# Side-chain swaps in a minibinder against a bacterial pyridoxamine 5'-phosphate oxidase domain protein

The target is a bacterial pyridoxamine 5'-phosphate oxidase N-terminal domain-containing protein.

Target sequence: MSNSQAIQAIENVLVTSKVGVLSTAYNNKPNSRYMVFYNDGLTLYTKTNIHSAKVKEIKDNPAAYVLLGYNDTTNRSFVEMEATIEIVTEQEVIDWLWETQDKSFFSSKEDPELCVLRVVPQSIKLMNDKSLDTPIKIDL

Starting binder sequence: SNESREERLLRLAEENLARARALMHAMQRESDDPPRSEIERRLRELFPDNEELVGHFADWIEGFFALF

Backbone model:
């Protein structure tokens, strides 16, 4: 079994699953919440308010973890992702994310409250795949 | 004047959304986890005598805090 099959299966989970858990850490304490994710390959993107506690936590410690998938009893595949988080400054990424989702929460893509986050995977574990012998871990 | 009834209703809806959005972001600066009762209390101050609108925006703001 090749890495390309595992990567394709991981990407399928990322494409078909939008709501997942983002875990962050502050002062050696974990904190988690649901977020809406959008993928570009294996990289995830999400948005939030720049003044939120999660952004303050990420600026202090960019280490993060994502749990995404397990959509229902007929599609139980999911990913466990160790990651670092970056605040996006590239306008092309902000524009892309703005065009792909609900625009009601922010007044425009220039809204000063808007913070776009990049979730950069360090490793991804694929779980409960229908075809592949999971778990499979990909180090990046 | 030139504004149709439909255009006037859209403009009012956009104004209400903008006010609710401003409240939503102001609330996030105060807390990541406001209870629904506090969201509704703040919305009633903003939209007195309109419980349908309060309910609608409370759902929307709650969704924001749940996922953003």
């Amino acid at each position: 079994m090749s890495n390309s099959q595992a990567i394709q299966a991981i990407e399928n989970v990322l494409v078909t699953s939008k709501v997942g858990v983002l875990s962050t850490a502050y002062n050696n304490k974990p904190n988690s919440r649901y977020m809406v994710f959008y993928n570009d390959g294996l990289t995830l993107y999400t948005k939030t308010n720049i003044h939120s506690a999660k952004v303050k936590e990420i600026k202090d410690n960019p280490a993060a973890y994502v749990l995404l998938g397990y959509n229902d009893t007929t599609n139980r595949s999911f990913v466990e992702m160790e990651a670092t988080i970056e605040i996006v400054t590239e306008q092309e990424v902000i524009d892309w994310l703005w065009e792909t989702q609900d625009k009601s929460f922010f007044s425009s893509k220039e809204d000063p409250e808007l913070c776009v986050l990049r979730v950069v995977p360090q490793s991804i574990k694929l779980m409960n795949d229908k075809s592949l012998d999971t778990p499979i871990k990909i180090d990046l | 004047s030139n504004e149709s009834r439909e255009e006037r209703l859209l403009r009012l809806a956009e104004e209400n959304l903008a006010r609710a959005r401003a409240l939503m972001h102001a609330m996030q600066r105060e807390s990541d986890d406001p209870p629904r009762s506090e969201i509704e209390r703040r919305l009633r101050e903003l939209f007195p005598d309109n419980e349908e609108l309060v309910g609608h925006f409370a759902d929307w703001i709650e969704g924001f805090f749940a996922l953003f």

Every structure and every change in binding described here is computed rather than measured.

## 1. Gln28→His and Phe64→Asn

The first candidate makes two swaps in the binder. Gln28, on helix 1, rests against target Asn49 and Ser52, while Phe64, on helix 3, meets target Phe105 and Phe106. Together they give a predicted loss. The binder can no longer be placed reliably. Trading an aromatic ring for a small amide probably costs hydrophobic contact, but the two effects cannot be separated.

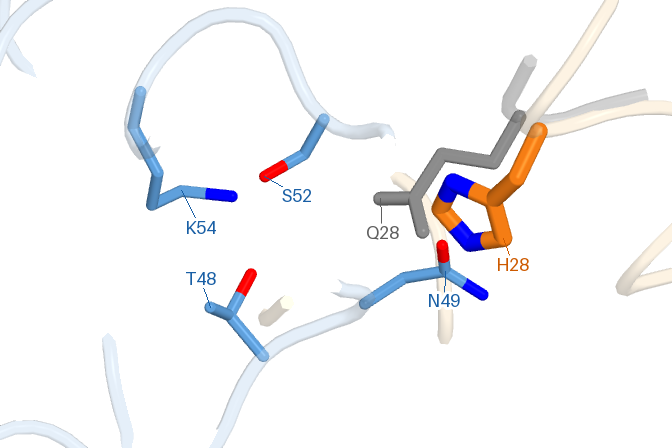
Gln28→His, with the old side chain gray, the new one orange, and target Thr48, Asn49, Ser52 and Lys54 blue. In every panel, a dashed line is a polar contact in that particular model; only those that persist from model to model count as bonds in the text.

## 2. Arg21→Leu

Binder Arg21, on helix 1, hydrogen-bonds to the backbone of target Ser104 and lies along Phe105, Phe106 and Ser107. Leucine brings a predicted loss. No dependable binding geometry emerges, perhaps because leucine has neither arginine's reach nor its hydrogen-bonding tip.

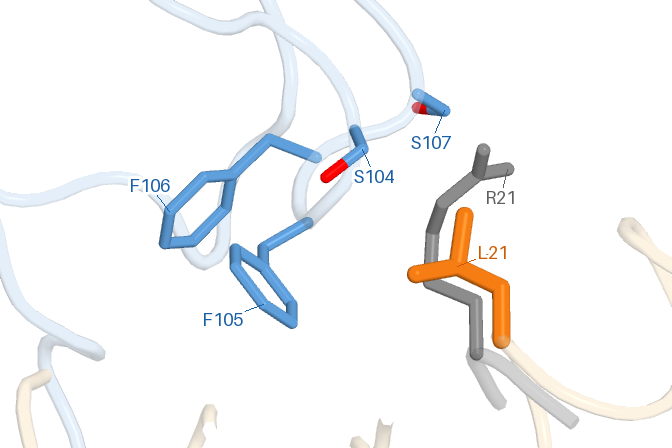
Arg21→Leu beside target Ser104, Phe105, Phe106 and Ser107.

## 3. His25→Arg

One turn along, binder His25 hydrogen-bonds to target Asn49 and the backbone of Phe105, and touches Phe106 and Glu113. The predicted loss with arginine is large. The complex becomes uncertain despite the nearby negative charge of Glu113, which suggests that shape matters more here than charge pairing.

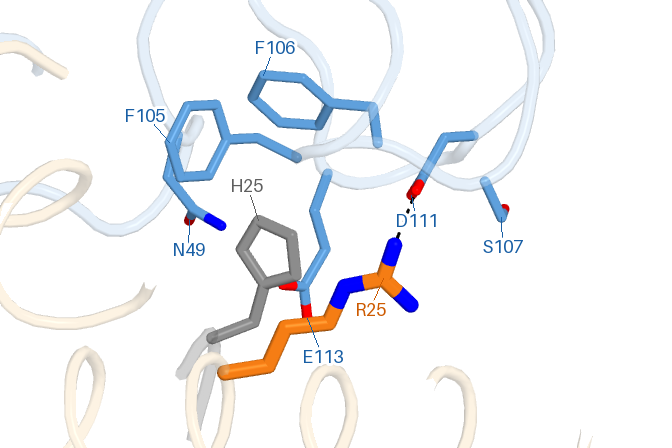
His25→Arg among target Asn49, Phe105, Phe106 and Glu113.

## 4. His25→Val

This candidate puts valine in place of the same histidine, between target Asn49, Phe105, Phe106 and Glu113. It too gives a large predicted loss, with no trustworthy placement. A short, branched hydrocarbon probably replaces neither the ring's surface nor its hydrogen bonds.

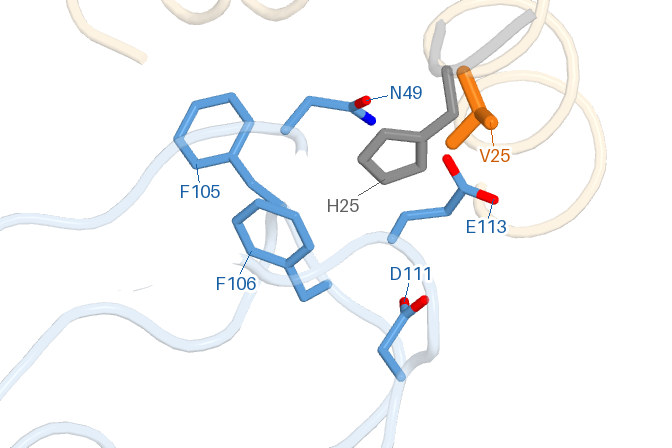
His25→Val with target Asn49, Phe105, Phe106 and Glu113.

## 5. Trp60→Leu and Ala66→Trp

On binder helix 3, Trp60 hydrogen-bonds to target Ser104 and leans on both it and Phe105, while Ala66 only grazes target Tyr34. Predicted binding is essentially unchanged, and neither swap is kept.

Leu60 still touches both partners without the hydrogen bond, and Trp66 merely brushes Tyr34. Among other shifts, binder Arg21 moves its hydrogen bond to the backbone of target Lys103, and binder His25 lets go of target Asn49 and Phe106. Leucine may be an adequate substitute, or the swaps may offset each other.

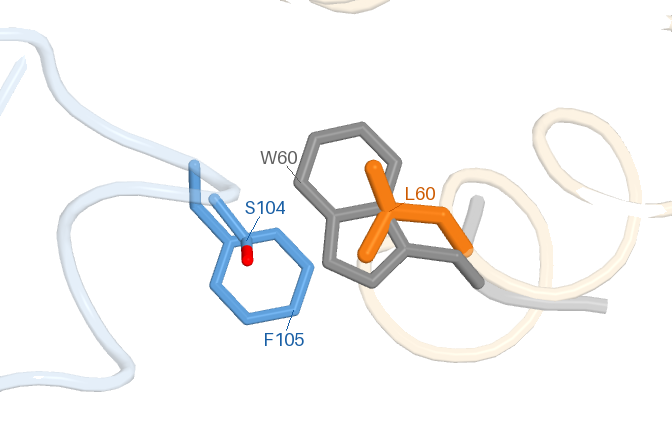
Trp60→Leu beside target Ser104 and Phe105.

## 6. Leu67→Ile

Binder Leu67, at the end of helix 3, sits against the target's strand residues Val19, Tyr34 and Val36. Its isomer produces a predicted loss. Ile67 keeps Val36 and picks up target Met35, but gives up Val19 and Tyr34. Branching closer to the backbone seems to fit this surface less well.

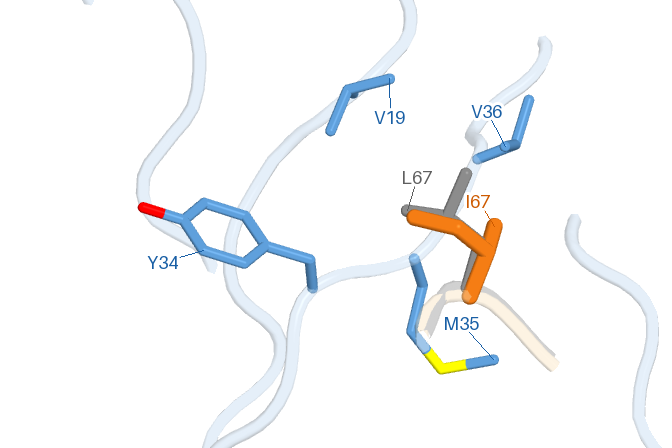
Leu67→Ile with target Val19, Tyr34, Met35 and Val36.

## 7. Glu52→Asp

Glu52, on binder helix 3, makes no consistent contact with the target. Shortening it leaves predicted binding about level, so the swap is set aside. Aspartate keeps the charge and likewise finds no partner, which probably explains the indifference.

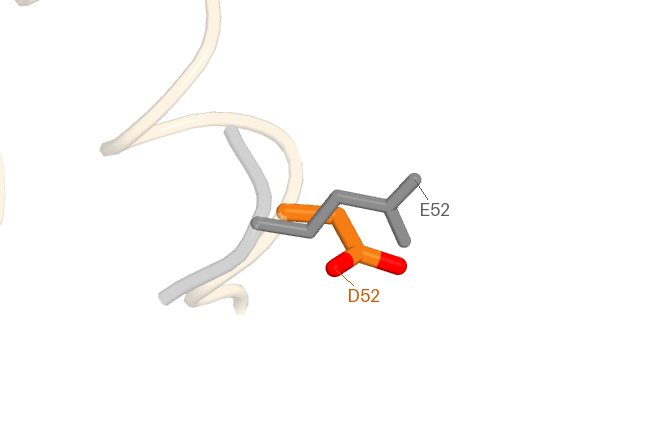
Glu52→Asp, with no target residue near enough to draw.

## 8. His25→Gln

Here glutamine replaces binder His25, the hydrogen-bond partner of target Asn49 and the Phe105 backbone. A predicted loss follows, milder than with arginine or valine. The binder's position is again unresolved. An amide can mimic some of histidine's hydrogen bonding, but apparently does not make up for the ring.

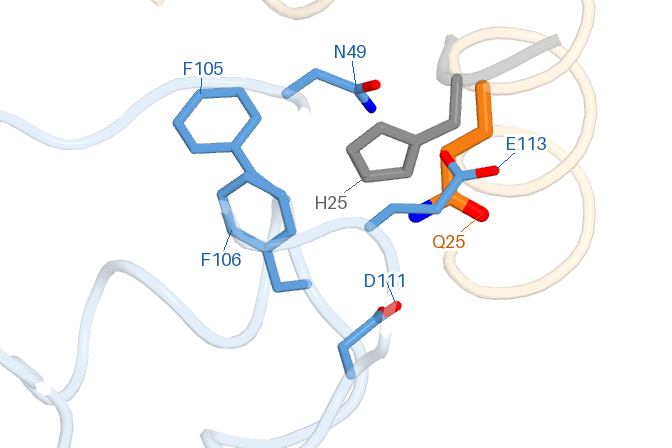
His25→Gln near target Asn49, Phe105, Phe106 and Glu113.

## 9. Met24→Val

Binder Met24 reaches from helix 1 to target Phe105. With valine there is a predicted loss, and the starting sequence remains the best design so far. Val24 has no lasting target contact. Binder His25 also loses its bond to target Asn49, and both it and binder Phe64 come away from target Phe106. Valine is probably too short, loosening the surrounding cluster.

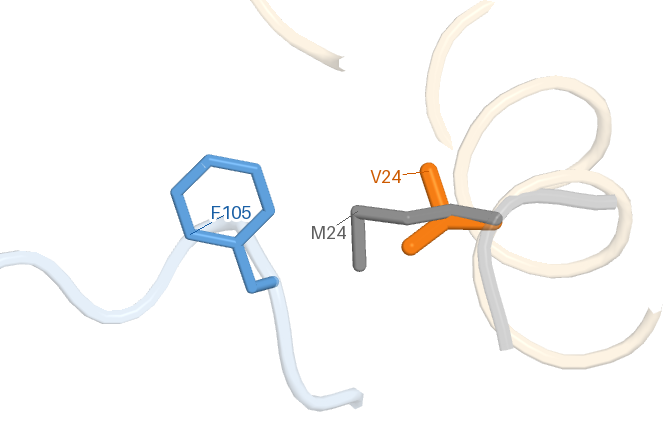
Met24→Val beside target Phe105.

## 10. Ala66→Phe

Binder Ala66 lies at the edge of the interface, in faint contact with target Tyr34. Phenylalanine yields a predicted gain, and this candidate becomes the best design so far. The ring engages Tyr34 just as faintly, so the contacts do not explain the improvement.

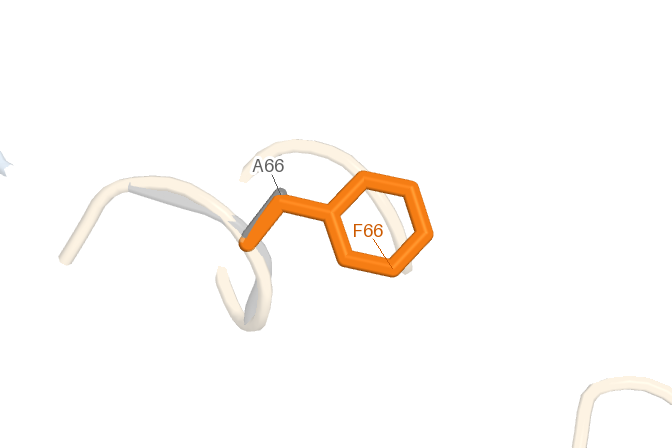
Ala66→Phe, with no target residue close enough to show.

## 11. His25→Lys

With Phe66 in place, lysine replaces binder His25 among target Asn49, Phe105, Phe106 and Glu113. The result is a large predicted loss. No reliable complex emerges, and as with arginine, a long, flexible cation appears to be a poor stand-in for a compact ring.

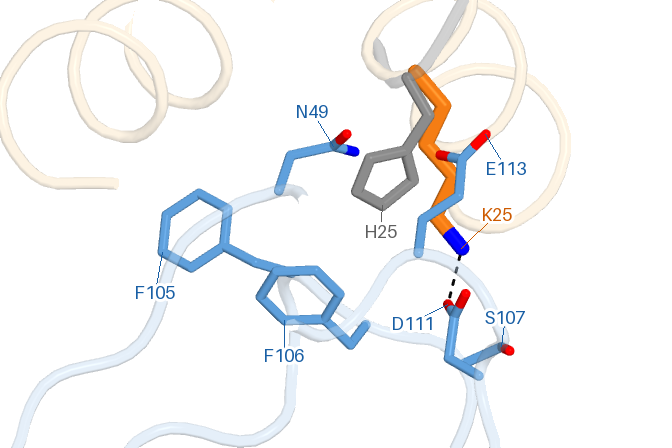
His25→Lys among target Asn49, Phe105, Phe106 and Glu113.

## 12. Met24→Leu and Phe68→His

Binder Met24 touches target Phe105. The binder's last residue, Phe68, lies against target Val36, Lys47 and Phe105, and its backbone hydrogen-bonds to Thr48 and Lys54. The pair delivers a large predicted gain, and both swaps are carried forward.

His68 keeps the backbone bonds and the contacts with Lys47 and Phe105, and adds a hydrogen bond to Lys47. Leu24 only skims Phe105. Binder His25 trades its hydrogen bond with target Asn49 for one with Glu113, and binder Phe64 now reaches target Thr48. A polar ring plausibly suits a spot shared by a lysine and a phenylalanine, though neither swap is tested alone.

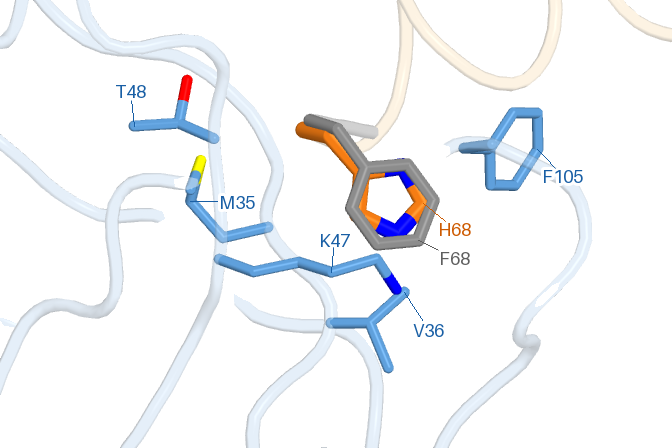
Phe68→His with target Val36, Lys47, Thr48 and Phe105.

## 13. Ala18→Pro

Ala18, in binder helix 1, has no persistent contact with the target. Proline gives a predicted gain and joins the best design so far. It makes no steady contact either, but its neighbour Leu17 now touches target Ser104. Proline usually disturbs a helix, and a local bend may be what brings Leu17 closer.

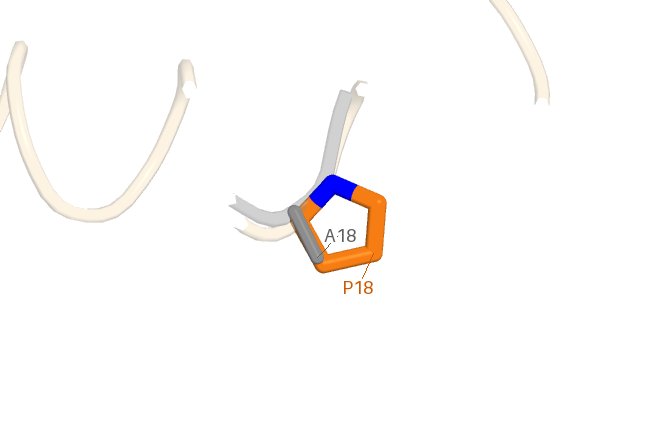
Ala18→Pro, with no target residue within drawing distance.

## 14. Trp60→Val

Binder Trp60 covers target Ser104 and Phe105 and hydrogen-bonds to the serine. Valine causes a large predicted loss, leaving the binder without a well-defined position. Since leucine held both contacts in candidate 5 without the hydrogen bond, the likelier problem is that valine offers too little reach and bulk.

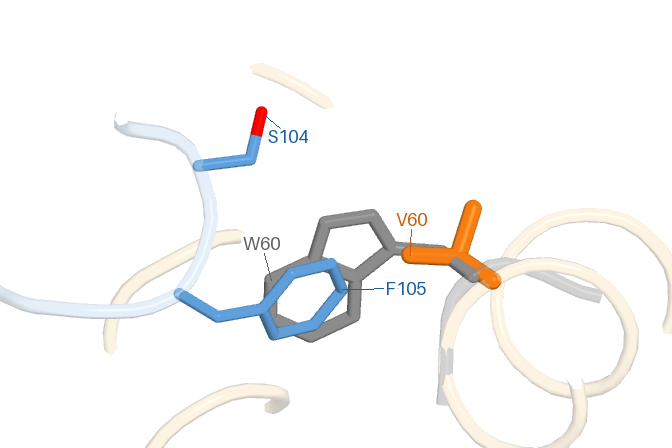
Trp60→Val next to target Ser104 and Phe105.

## 15. Phe64→Thr

In the best design so far, binder Phe64 nestles among target Thr48, Asn49, Phe105 and Phe106. Threonine leads to a large predicted loss. Of those partners it retains only Phe105. Binder Gln28 gains a hydrogen bond to target Asn49 but leaves Ser52, while binder Leu67 and His68 lose their hydrogen bonds to target Val36 and Lys47, respectively. The ring probably both fills this space and steadies the binder's C-terminal end.

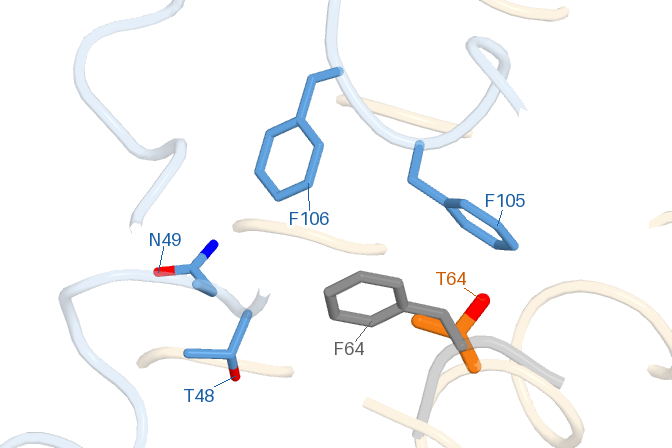
Phe64→Thr among target Thr48, Asn49, Phe105 and Phe106.

## 16. His25→Phe and Leu67→Asn

Binder His25 now hydrogen-bonds to target Glu113 and the Phe105 backbone, and touches Phe106. Binder Leu67 contacts target Val19 and Val36, sharing a main-chain hydrogen bond with the latter. This candidate shows a predicted loss.

Phe25 lies against target Phe106, Asp111 and Glu113 but forms no hydrogen bonds. Asn67 keeps the main-chain bond and touches target Tyr34, Met35 and Val36, but not Val19. Either the missing polar bonds or the reduced hydrophobic contact could be responsible.

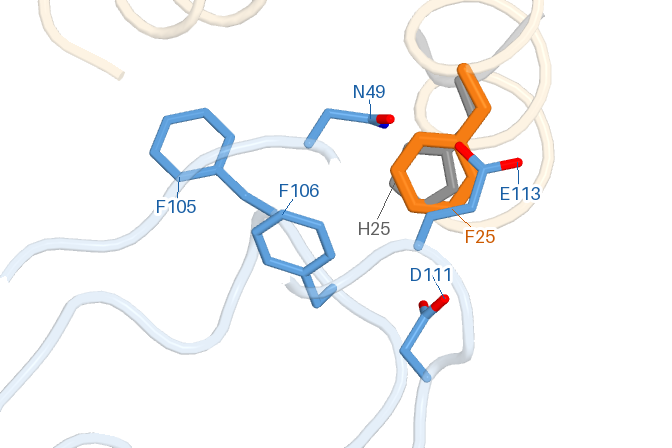
His25→Phe with target Phe105, Phe106, Asp111 and Glu113.

## 17. Phe64→Tyr

This swap adds a hydroxyl to binder Phe64, whose ring meets target Thr48, Asn49, Phe105 and Phe106. The outcome is a predicted loss. Tyr64 keeps both phenylalanines and hydrogen-bonds to the Asn49 backbone, but no longer sits snugly against Thr48 and Asn49. The new bond apparently does not repay the cost of accommodating the hydroxyl.

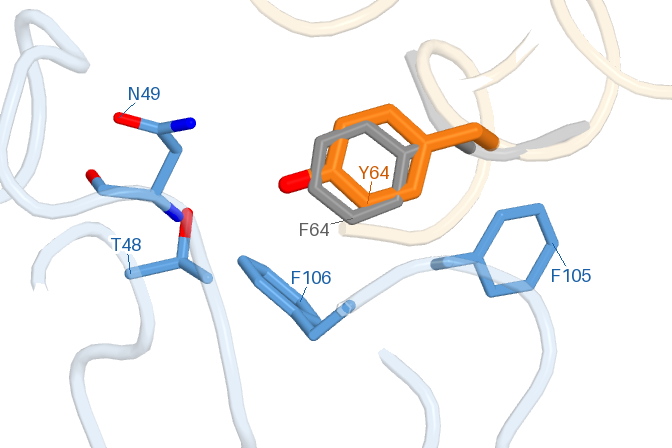
Phe64→Tyr beside target Thr48, Asn49, Phe105 and Phe106.

## The best design and what the target wants

The best design overall is candidate 13, which carries Ala18→Pro, Met24→Leu, Ala66→Phe and Phe68→His. It shows a large predicted gain over the start, with a confidently modelled interface.

Final binder sequence: SNESREERLLRLAEENLPRARALLHAMQRESDDPPRSEIERRLRELFPDNEELVGHFADWIEGFFFLH

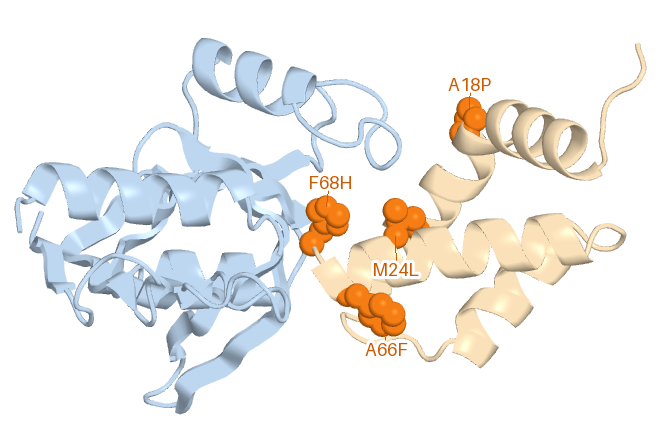
The final complex, with the target pale blue, the binder pale orange and the side chains that differ from the start as orange spheres.

The predictions favor a binder that surrounds the target's Ser104–Phe106 loop from two helices. On helix 1, that means the long, hydrogen-bonding Arg21 and the compact polar ring of His25, with leucine at 24 touching target Phe105 in the final model. On helix 3, they favor a bulky hydrophobic residue at 60, phenylalanine at 64, and leucine at 67 against target Val19 and Val36. Histidine at 68, favored together with Leu24, hydrogen-bonds to target Lys47.

Binder Gln28, Arg29 and Asp32 line the target stretch from Asn49 to Ala53, and Arg29 forms a salt bridge with target Glu113, though none is tested alone. Pro18 and Phe66 help with little or no direct contact, so their benefit may not transfer to another scaffold.

The predictions disfavor valine at binder positions 24, 25 and 60, leucine at 21, and isoleucine at 67. They also argue against arginine, lysine or glutamine at 25, and against either shrinking Phe64 to threonine or giving its ring a hydroxyl.